# Substitutions in a minibinder against a Streptomyces response regulator

The target was a DNA-binding response regulator from Streptomyces, and the sequence used may represent one domain of it.

Target sequence: MPVEHRQARALRVLLDPPNPALALQLGLVPDIEVVRDLTARPAVALVEEVAAVTALLEEDPECRILVLTGSAHPGLAAAALDAGAAGLILRDGPIEDLADAIRRASMGETVVDPALG

Starting minibinder, 94 residues: NEDANVTPEEKARQHRNFLAAKKEAKRLMREIFDEATKGKGTDKRKKALIDIVDNLMDENYDFVRRQKKLSLDEAVDSFVKAFIVIPEVQALLQ

Modelled complex:
């Protein structure tokens, strides 16, 4: 059926480092699929440190990268964006907010959680 | 709080649904193990795999039991997809 064909597309998301709990939680979001590594050409990658942004972009310059952080630090958002990240999001926020950030980043938006900006 | 609006009867139903989802996820992961190892996998490796599934489902009990957007089968398929991208699981399926 044509409707089911349109619904078969999922946003491919990489978690670096691997995060099994987050993978399970994101897997319950119908339009998101967590992938194993860069060979799956993820649309978005979630990283936990600004240093990882630079390393990942060397391997996949087109990947959109969101940095997950536990707390706001002065200058962190600017550092992440300067490194080439698509944004900065709270690690421990609602999964729905992370899913929305993933969708927006995949569409080319810069996403910084208001609590972090 | 979502729990504040849930009757004891609905909490019991959510618990049963969680247990059904975990049981089905483990069944599918055993099938995946048997197919990936071509029947040559050891009981020790299979148990290690199922322990990962058990622990991850249990650690996320509240999140799994509360989800309402997916049917049981859809949710279980999503859980299996999430498990197979875990590096430790990938190693056990080799």
């Amino acid at each position: 059926m044509p409707v089911e064909h349109r619904q078969a597309r999922a946003l491919r998301v990489l978690l670096d480092p691997p995060n099994p709990a987050l993978a399970l939680q994101l897997g319950l979001v119908p339009d998101i699929e967590v992938v194993r590594d860069l060979t799956a050409r993820p649309a978005v990658a979630l990283v936990e440190e600004v240093a990882a942004v630079t390393a990942l972009l060397e391997e996949d310059p087109e990947c959109r990268i969101l940095v997950l952080t536990g707390s706001a630090h002065p200058g962190l958002a600017a550092a992440a964006l300067d490194a080439g990240a698509a944004g900065l999001i709270l690690r421990d926020g609602p999964i729905e907010d992370l899913a929305d950030a993933i969708r927006r980043a995949s569409m080319g938006e810069t996403v910084v959680d208001p609590a972090l900006g | 709080n979502e729990d504040a609006n849930v009757t004891p009867e609905e909490k019991a139903r959510q618990h049963r649904n969680f247990l059904a989802a975990k049981k089905e996820a483990k069944r599918l992961m055993r099938e995946i193990f048997d197919e990936a190892t071509k029947g040559k996998g050891t009981d020790k490796r299979k148990k290690a795999l199922i322990d990962i599934v058990d622990n991850l489902m249990d650690e996320n009990y509240d999140f799994v039991r509360r989800q309402k957007k997916l049917s049981l089968d859809e949710a279980v398929d999503s859980f299996v997809k999430a498990f197979i991208v875990i590096p430790e699981v990938q190693a056990l399926l080799q």

The site centered on a target helix that exposed the hydrophobic side chains of Pro20, Leu24 and Leu28 beside the polar Gln25. Around it lay target Pro18, Ile95 and a stretch of loop and strand running from Val29 to Arg36. The starting binder met this surface mainly with its second helix (Leu56, Asn60 and Phe63) and its third (Ser78, Phe79, Ala82, Phe83 and Val85), with further contacts from loops and the fourth helix.

All structures and outcomes here were computed, and none was checked by experiment. Each variant made one substitution in the binder and was compared with the best design so far.

## L56W

The L56W variant probably bound far less strongly than the starting design, according to the prediction. Leu56, on the binder's second helix, had rested against target Pro20, Ala21 and Leu24. With tryptophan there, the binder could not be placed reliably on the target. The indole ring was presumably too bulky for a space that suited leucine, and Leu56 was kept.

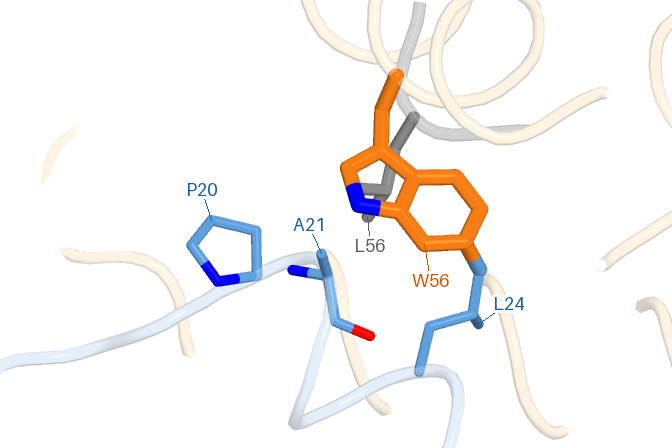
L56W beside target Pro20, Ala21 and Leu24, with the old side chain in gray, the new one in orange and the target's residues in blue. Here and below, any dashes link polar atoms that lie close in one sampled model; the text follows the consensus of the predictions, so the two can differ.

## D3E

In our computational screen, D3E was predicted to leave binding about unchanged. Position 3 lay in a loop near the binder's N-terminus, where neither aspartate nor glutamate made lasting contact with the target. Lengthening the side chain while keeping its charge apparently mattered little there, and Asp3 stayed.

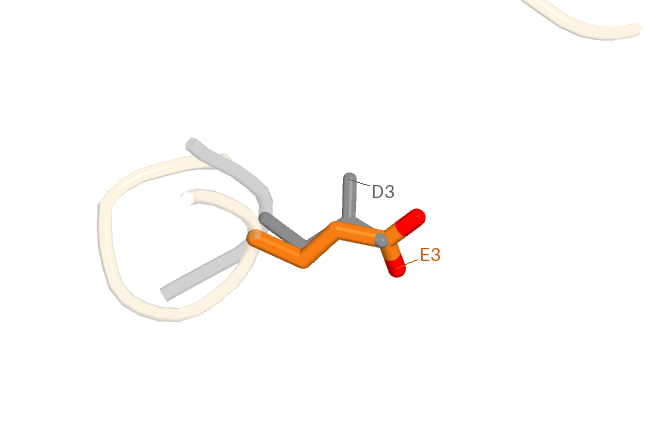
D3E in the binder, with no target residue close enough to be drawn.

## Q90D

It seemed from the model that the Q90D variant bound about as strongly as the best design so far. Gln90, on the binder's fourth helix, had lain against target Arg36 and hydrogen-bonded to it, whereas aspartate formed a salt bridge with it. Elsewhere, binder Leu56 lost contact with target Ala21 and Leu24, and binder Phe63 exchanged target Ile95 for Leu24. These shifts may have offset any benefit from pairing the charges. Gln90 was retained.

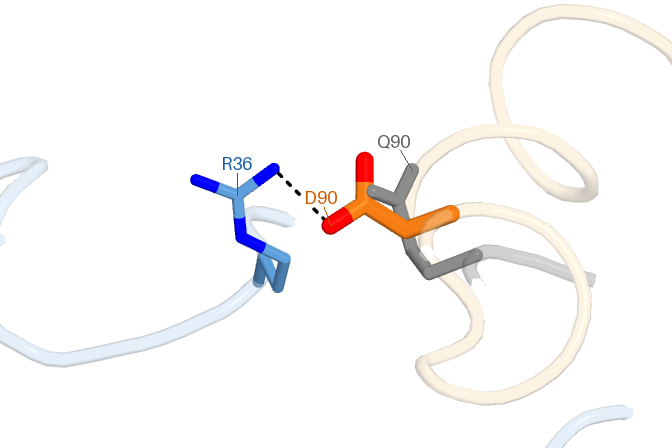
Q90D next to target Arg36.

## V85E

V85E was expected to weaken the complex with the target. Val85, on the binder's third helix, had fitted against target Val34, Val35 and Arg36, but the glutamate variant gave no dependable binding arrangement. Although a nearby arginine might seem to invite an acid, the cost of taking a carboxylate out of water and setting it beside valines was probably greater. The substitution was dropped.

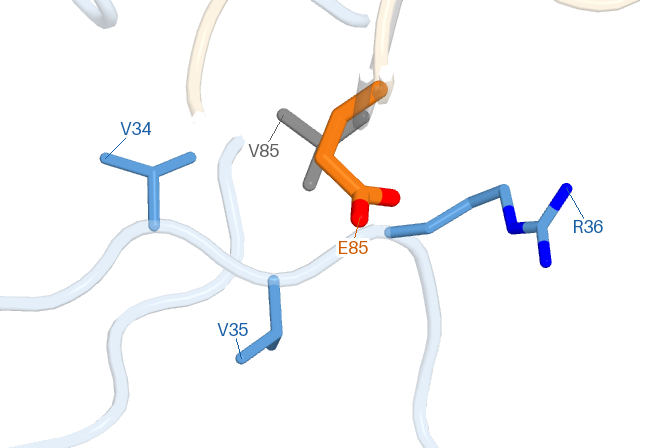
V85E with target Val34, Val35 and Arg36.

## S78R

On a quick computational pass, S78R seemed to help binding. Ser78, on the binder's third helix, had touched target Gly27 and hydrogen-bonded to its backbone. Arginine reached further, bonding to the backbone of target Gly27, Val29, Pro30 and Ile32 while lying along Gly27, Leu28 and Pro30. A guanidinium group is well suited to exposed backbone carbonyls, which likely outweighed the loss of contact between binder Phe63 and target Ile95. S78R was carried forward.

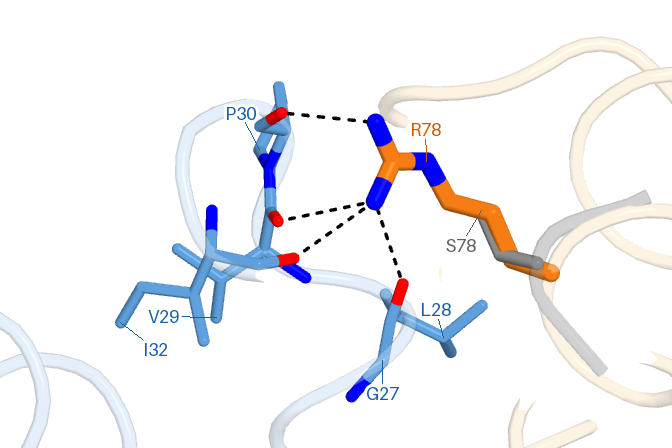
S78R among target Gly27, Leu28, Val29, Pro30 and Ile32.

## A75L

What was modeled in this case was A75L, and it appeared to enhance binding over the S78R design. Ala75, on the binder's third helix, had only grazed target Leu28, whereas leucine settled against it. Binder Phe63 also regained target Ile95, although Arg78 gave up its hydrogen bond to target Ile32. Better burial of the hydrophobic Leu28 was the likely source of the gain, and A75L joined S78R in the best design so far.

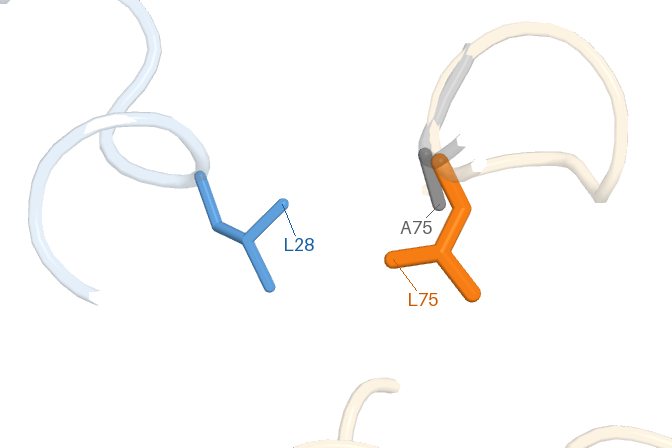
A75L beside target Leu28.

## L56R

The L56R variant was predicted to bind much less strongly. Where binder Leu56 had covered target Pro20, Ala21 and Leu24, arginine left the complex without a trustworthy structure. That nonpolar patch offered a charge no obvious partner. Together with the tryptophan result, this suggested a need for a hydrophobic side chain of moderate size, and Leu56 remained.

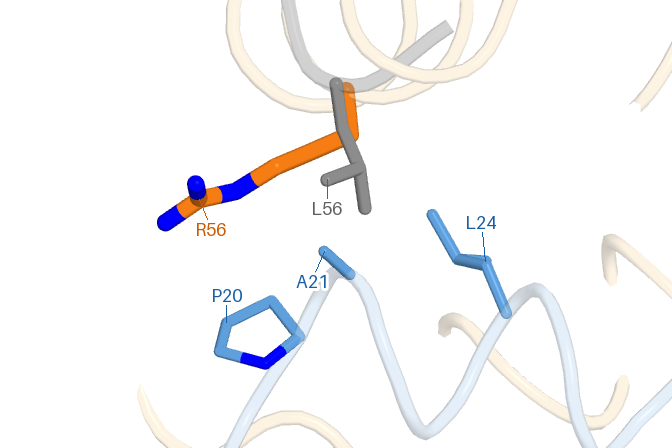
L56R facing target Pro20, Ala21 and Leu24.

## F79M

In our computational screen, F79M was predicted to strengthen binding greatly. Phe79, on the binder's third helix, had contacted target Leu24 and Leu28, while methionine contacted only Leu24. The contacts alone did not explain the improvement. One possibility was that a slimmer, flexible side chain let the surrounding helices seat more comfortably than a rigid ring did. F79M was carried forward with S78R and A75L.

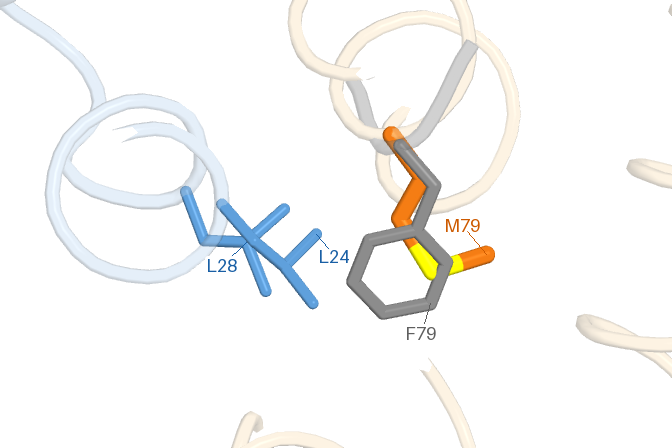
F79M next to target Leu24 and Leu28.

## V64S

It seemed from the prediction that the V64S variant bound less strongly than the best design so far. Valine and serine at this position on the binder's second helix both only brushed target Leu24 and Leu28, so the contacts gave no clear reason. A small polar residue may have provided poorer support for the hydrophobic side chains around it. Val64 was kept.

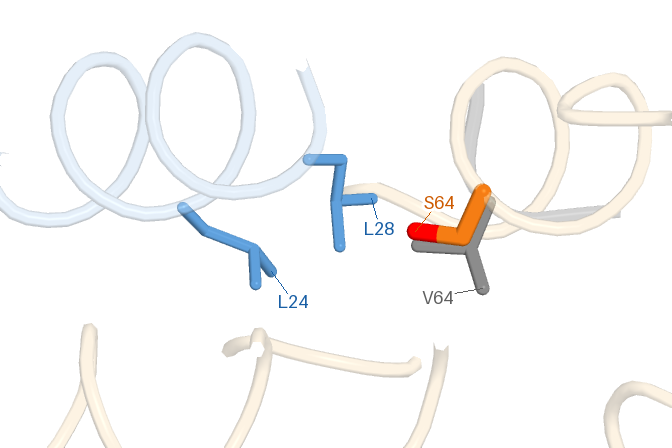
V64S near target Leu24 and Leu28.

## F63Y

F63Y was expected to leave the strength of the complex essentially unchanged. Phe63, on the binder's second helix, had lain against target Gln25, Leu28 and Ile95. Tyrosine preserved those contacts and added a hydrogen bond to the backbone of Gln25. The new bond may only have repaid the cost of stripping water from the hydroxyl, leaving the shared ring to do the work. Phe63 stayed.

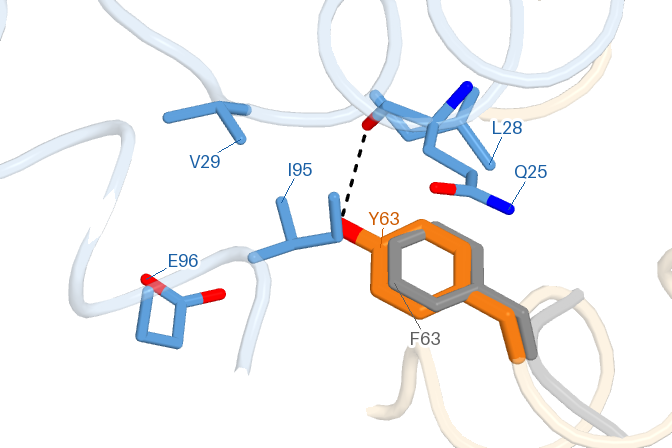
F63Y with target Gln25, Leu28, Val29, Ile95 and Glu96.

## V85T

On a quick computational pass, V85T seemed neutral for binding. Threonine met target Val34, Val35 and Arg36 just as binder Val85 had, though binder Leu56 slipped away from target Leu24. Threonine has nearly the size and beta-branched shape of valine, which probably explained why this uncharged polar residue was tolerated when glutamate was not. The substitution was not adopted.

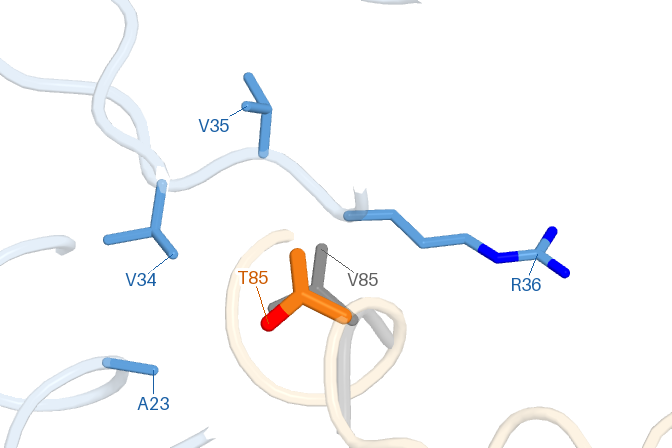
V85T beside target Ala23, Val34, Val35 and Arg36.

## V85A

When V85A was modeled, it appeared to impair binding severely. Alanine still touched target Val34 but no longer reached Val35 or Arg36. Elsewhere, binder Leu56 lost target Leu24, and binder Arg78 lost both its hydrogen bond and its close contact with target Gly27. The branches of valine seemed to fill space that helped hold the wider interface in register, and Val85 was retained.

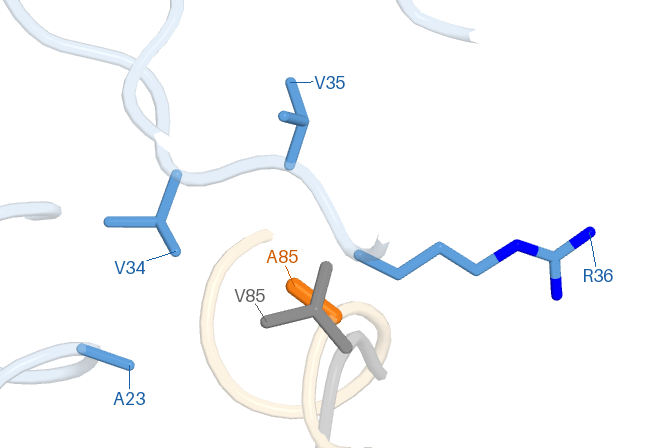
V85A near target Ala23, Val34, Val35 and Arg36.

## L56W again

The L56W variant, now built on the design carrying S78R, A75L and F79M, probably bound far less strongly, as judged by the model. Binder Leu56 had still been seated on target Pro20, Ala21 and Leu24, and tryptophan again left the binder's position uncertain. The changes on the third helix had apparently made no room for a large ring here, so leucine stayed.

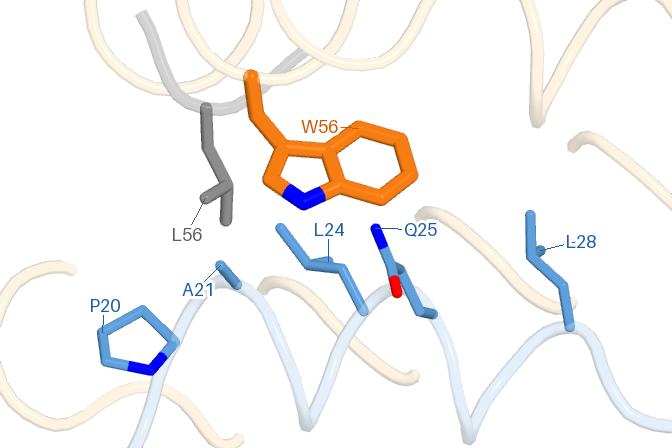
L56W with target Pro20, Ala21, Leu24, Gln25 and Leu28.

## A82I

In our computational screen, A82I was predicted to weaken binding. Ala82, on the binder's third helix, had sat against target Leu24, and isoleucine extended that contact to Ala23, Gly27 and Leu28. However, binder Leu56 and Phe83 both lost target Leu24, and binder Arg78 no longer lay against target Gly27. The larger side chain probably acted as a wedge, gaining contacts at its neighbors' expense. Ala82 was kept.

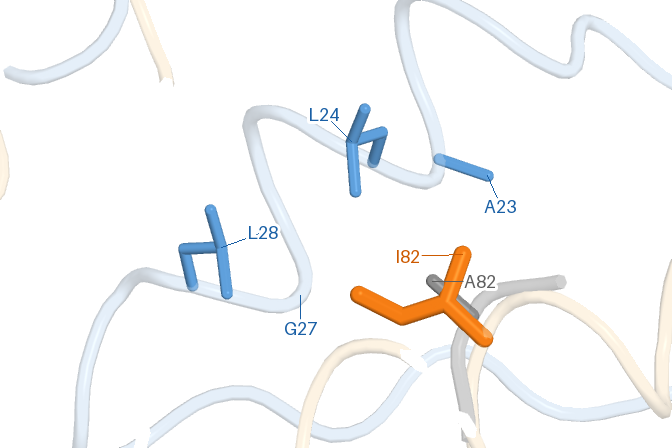
A82I among target Ala23, Leu24, Gly27 and Leu28.

## V64I

It seemed that the modeled V64I variant bound about as strongly as the best design so far. Binder Val64 had been at the edge of contact with target Leu24 and Leu28, and the longer isoleucine made fuller contact with Leu24. Read alongside serine, this suggested that hydrophobic character mattered more here than extra reach. The design retained Val64.

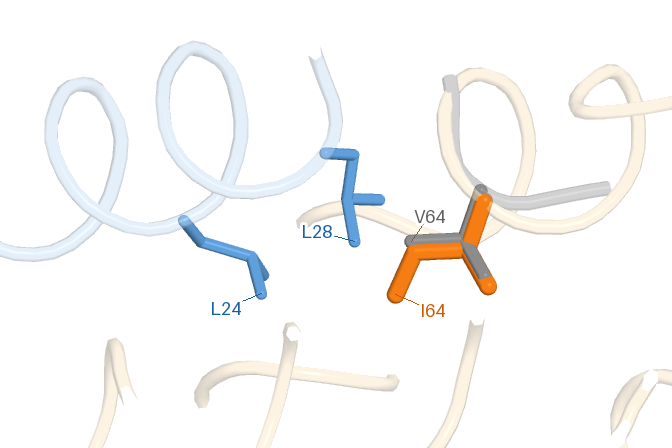
V64I beside target Leu24 and Leu28.

## A82L

A82L was expected to weaken the complex sharply. Leucine touched target Ala23 and Gly27 as well as Leu24, which alanine had already reached. Meanwhile, binder Arg78 ceased to rest on target Gly27, and binder Val85 came away from target Val34 and Val35. As with isoleucine, added bulk seemed to pry the surfaces apart, and disturbing Val85 may have accounted for the larger penalty. Ala82 remained.

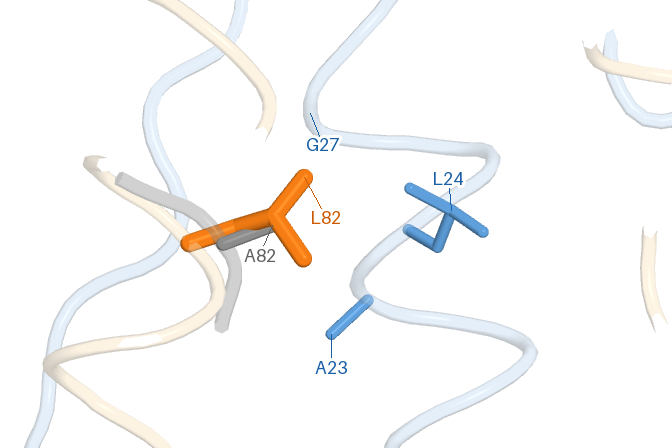
A82L facing target Ala23, Leu24 and Gly27.

## V85M

On a quick computational pass, V85M seemed to hurt binding. Methionine kept valine's contacts with target Val34, Val35 and Arg36, while binder Gln90 stopped lying against Arg36. So small a change explained the result only in part. Taken with glutamate, threonine and alanine, it pointed to a preference for a compact, beta-branched shape over a longer or shorter side chain. Val85 stayed.

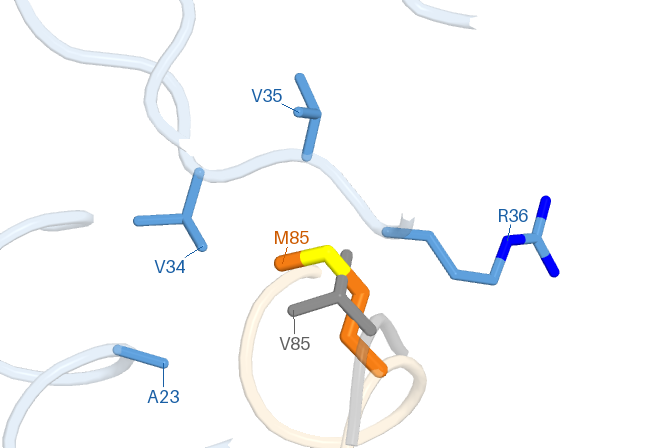
V85M with target Ala23, Val34, Val35 and Arg36.

## F63Q

The substitution modeled here was F63Q, and it appeared to impair binding greatly. Glutamine held on to target Gln25 and Leu28 but lost Ile95. Binder Gln67 and Arg78 no longer rested on target Leu28, and binder Leu56 lost target Leu24. A new hydrogen bond from binder Gln67 to the Leu28 backbone, and contact between binder Leu70 and target Pro30, evidently did not compensate. Since tyrosine had been tolerated, the broad aromatic face was probably what mattered. Phe63 was kept.

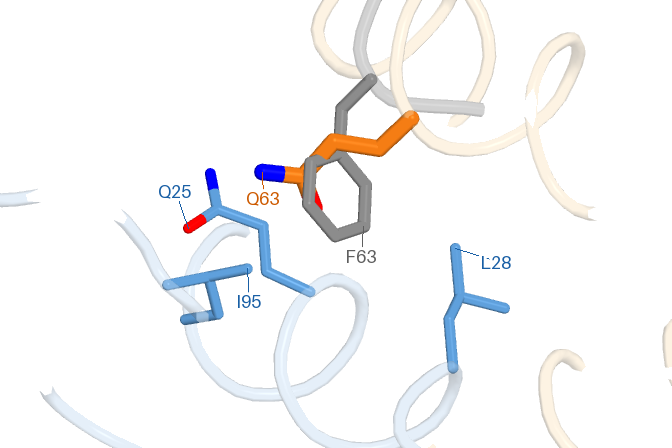
F63Q next to target Gln25, Leu28 and Ile95.

## P87T

The P87T variant was predicted to bind far less strongly. Pro87, at the start of the binder's fourth helix, had rested against target Pro18, and with threonine no convincing bound structure emerged. Proline may have supplied both a nonpolar contact and a rigid backbone at the turn following binder Val85 and Ile86, although this variant could not separate those roles. The substitution was dropped.

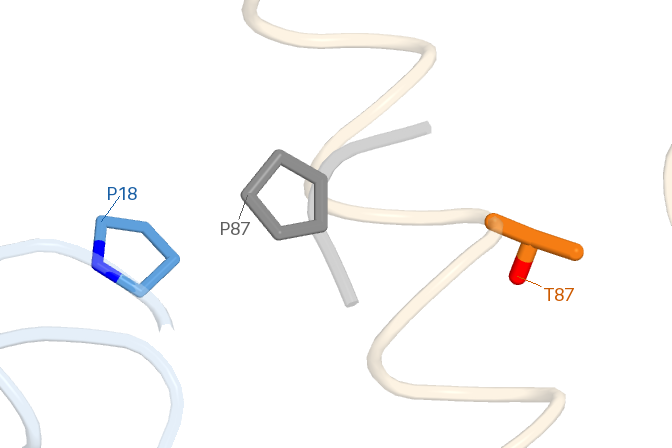
P87T near target Pro18, with the variant laid onto the earlier design's pose.

## The resulting design

The best design overall combined A75L, S78R and F79M. It ranked far above the starting design, and its interface was predicted with confidence.

Final sequence: NEDANVTPEEKARQHRNFLAAKKEAKRLMREIFDEATKGKGTDKRKKALIDIVDNLMDENYDFVRRQKKLSLDELVDRMVKAFIVIPEVQALLQ

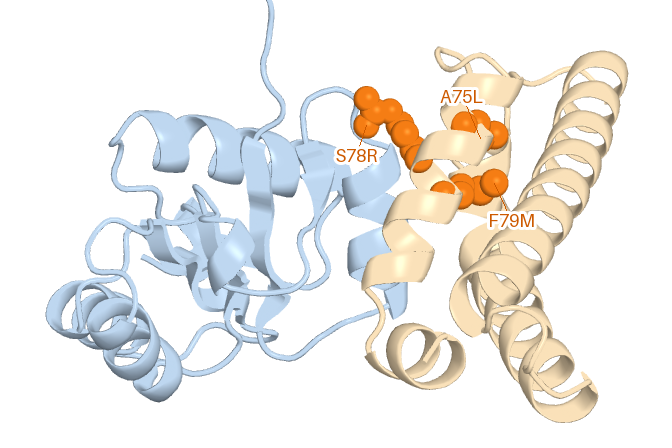
The whole final complex, with the target in pale blue, the binder in pale orange and the side chains that differ from the start as orange spheres.

## What the predictions favored

The predictions favored closely fitted hydrophobic cover for target Pro20, Leu24 and Leu28. On the binder's second helix, that meant leucine at 56, an aromatic ring at 63 and valine or isoleucine at 64. On the third, it meant leucine at 75, methionine in preference to phenylalanine at 79, and a small alanine at 82. Around this core, they favored arginine at 78 to engage the target's backbone, valine or threonine at 85 against target Val34 to Arg36, and proline at 87 against target Pro18. Binder Asn60, Gln67, Phe83 and Ile86 also made contact but were not varied.

The changes to avoid, by these predictions, were a bulky ring or arginine at binder position 56, loss of the ring at 63, serine at 64, added bulk at 82, a charged, longer or shorter side chain at 85, and threonine in place of Pro87. A salt bridge at 90 or an added hydrogen bond at 63 brought no clear predicted gain, and extra contacts at 82 came with weaker predicted binding as neighboring residues lost theirs.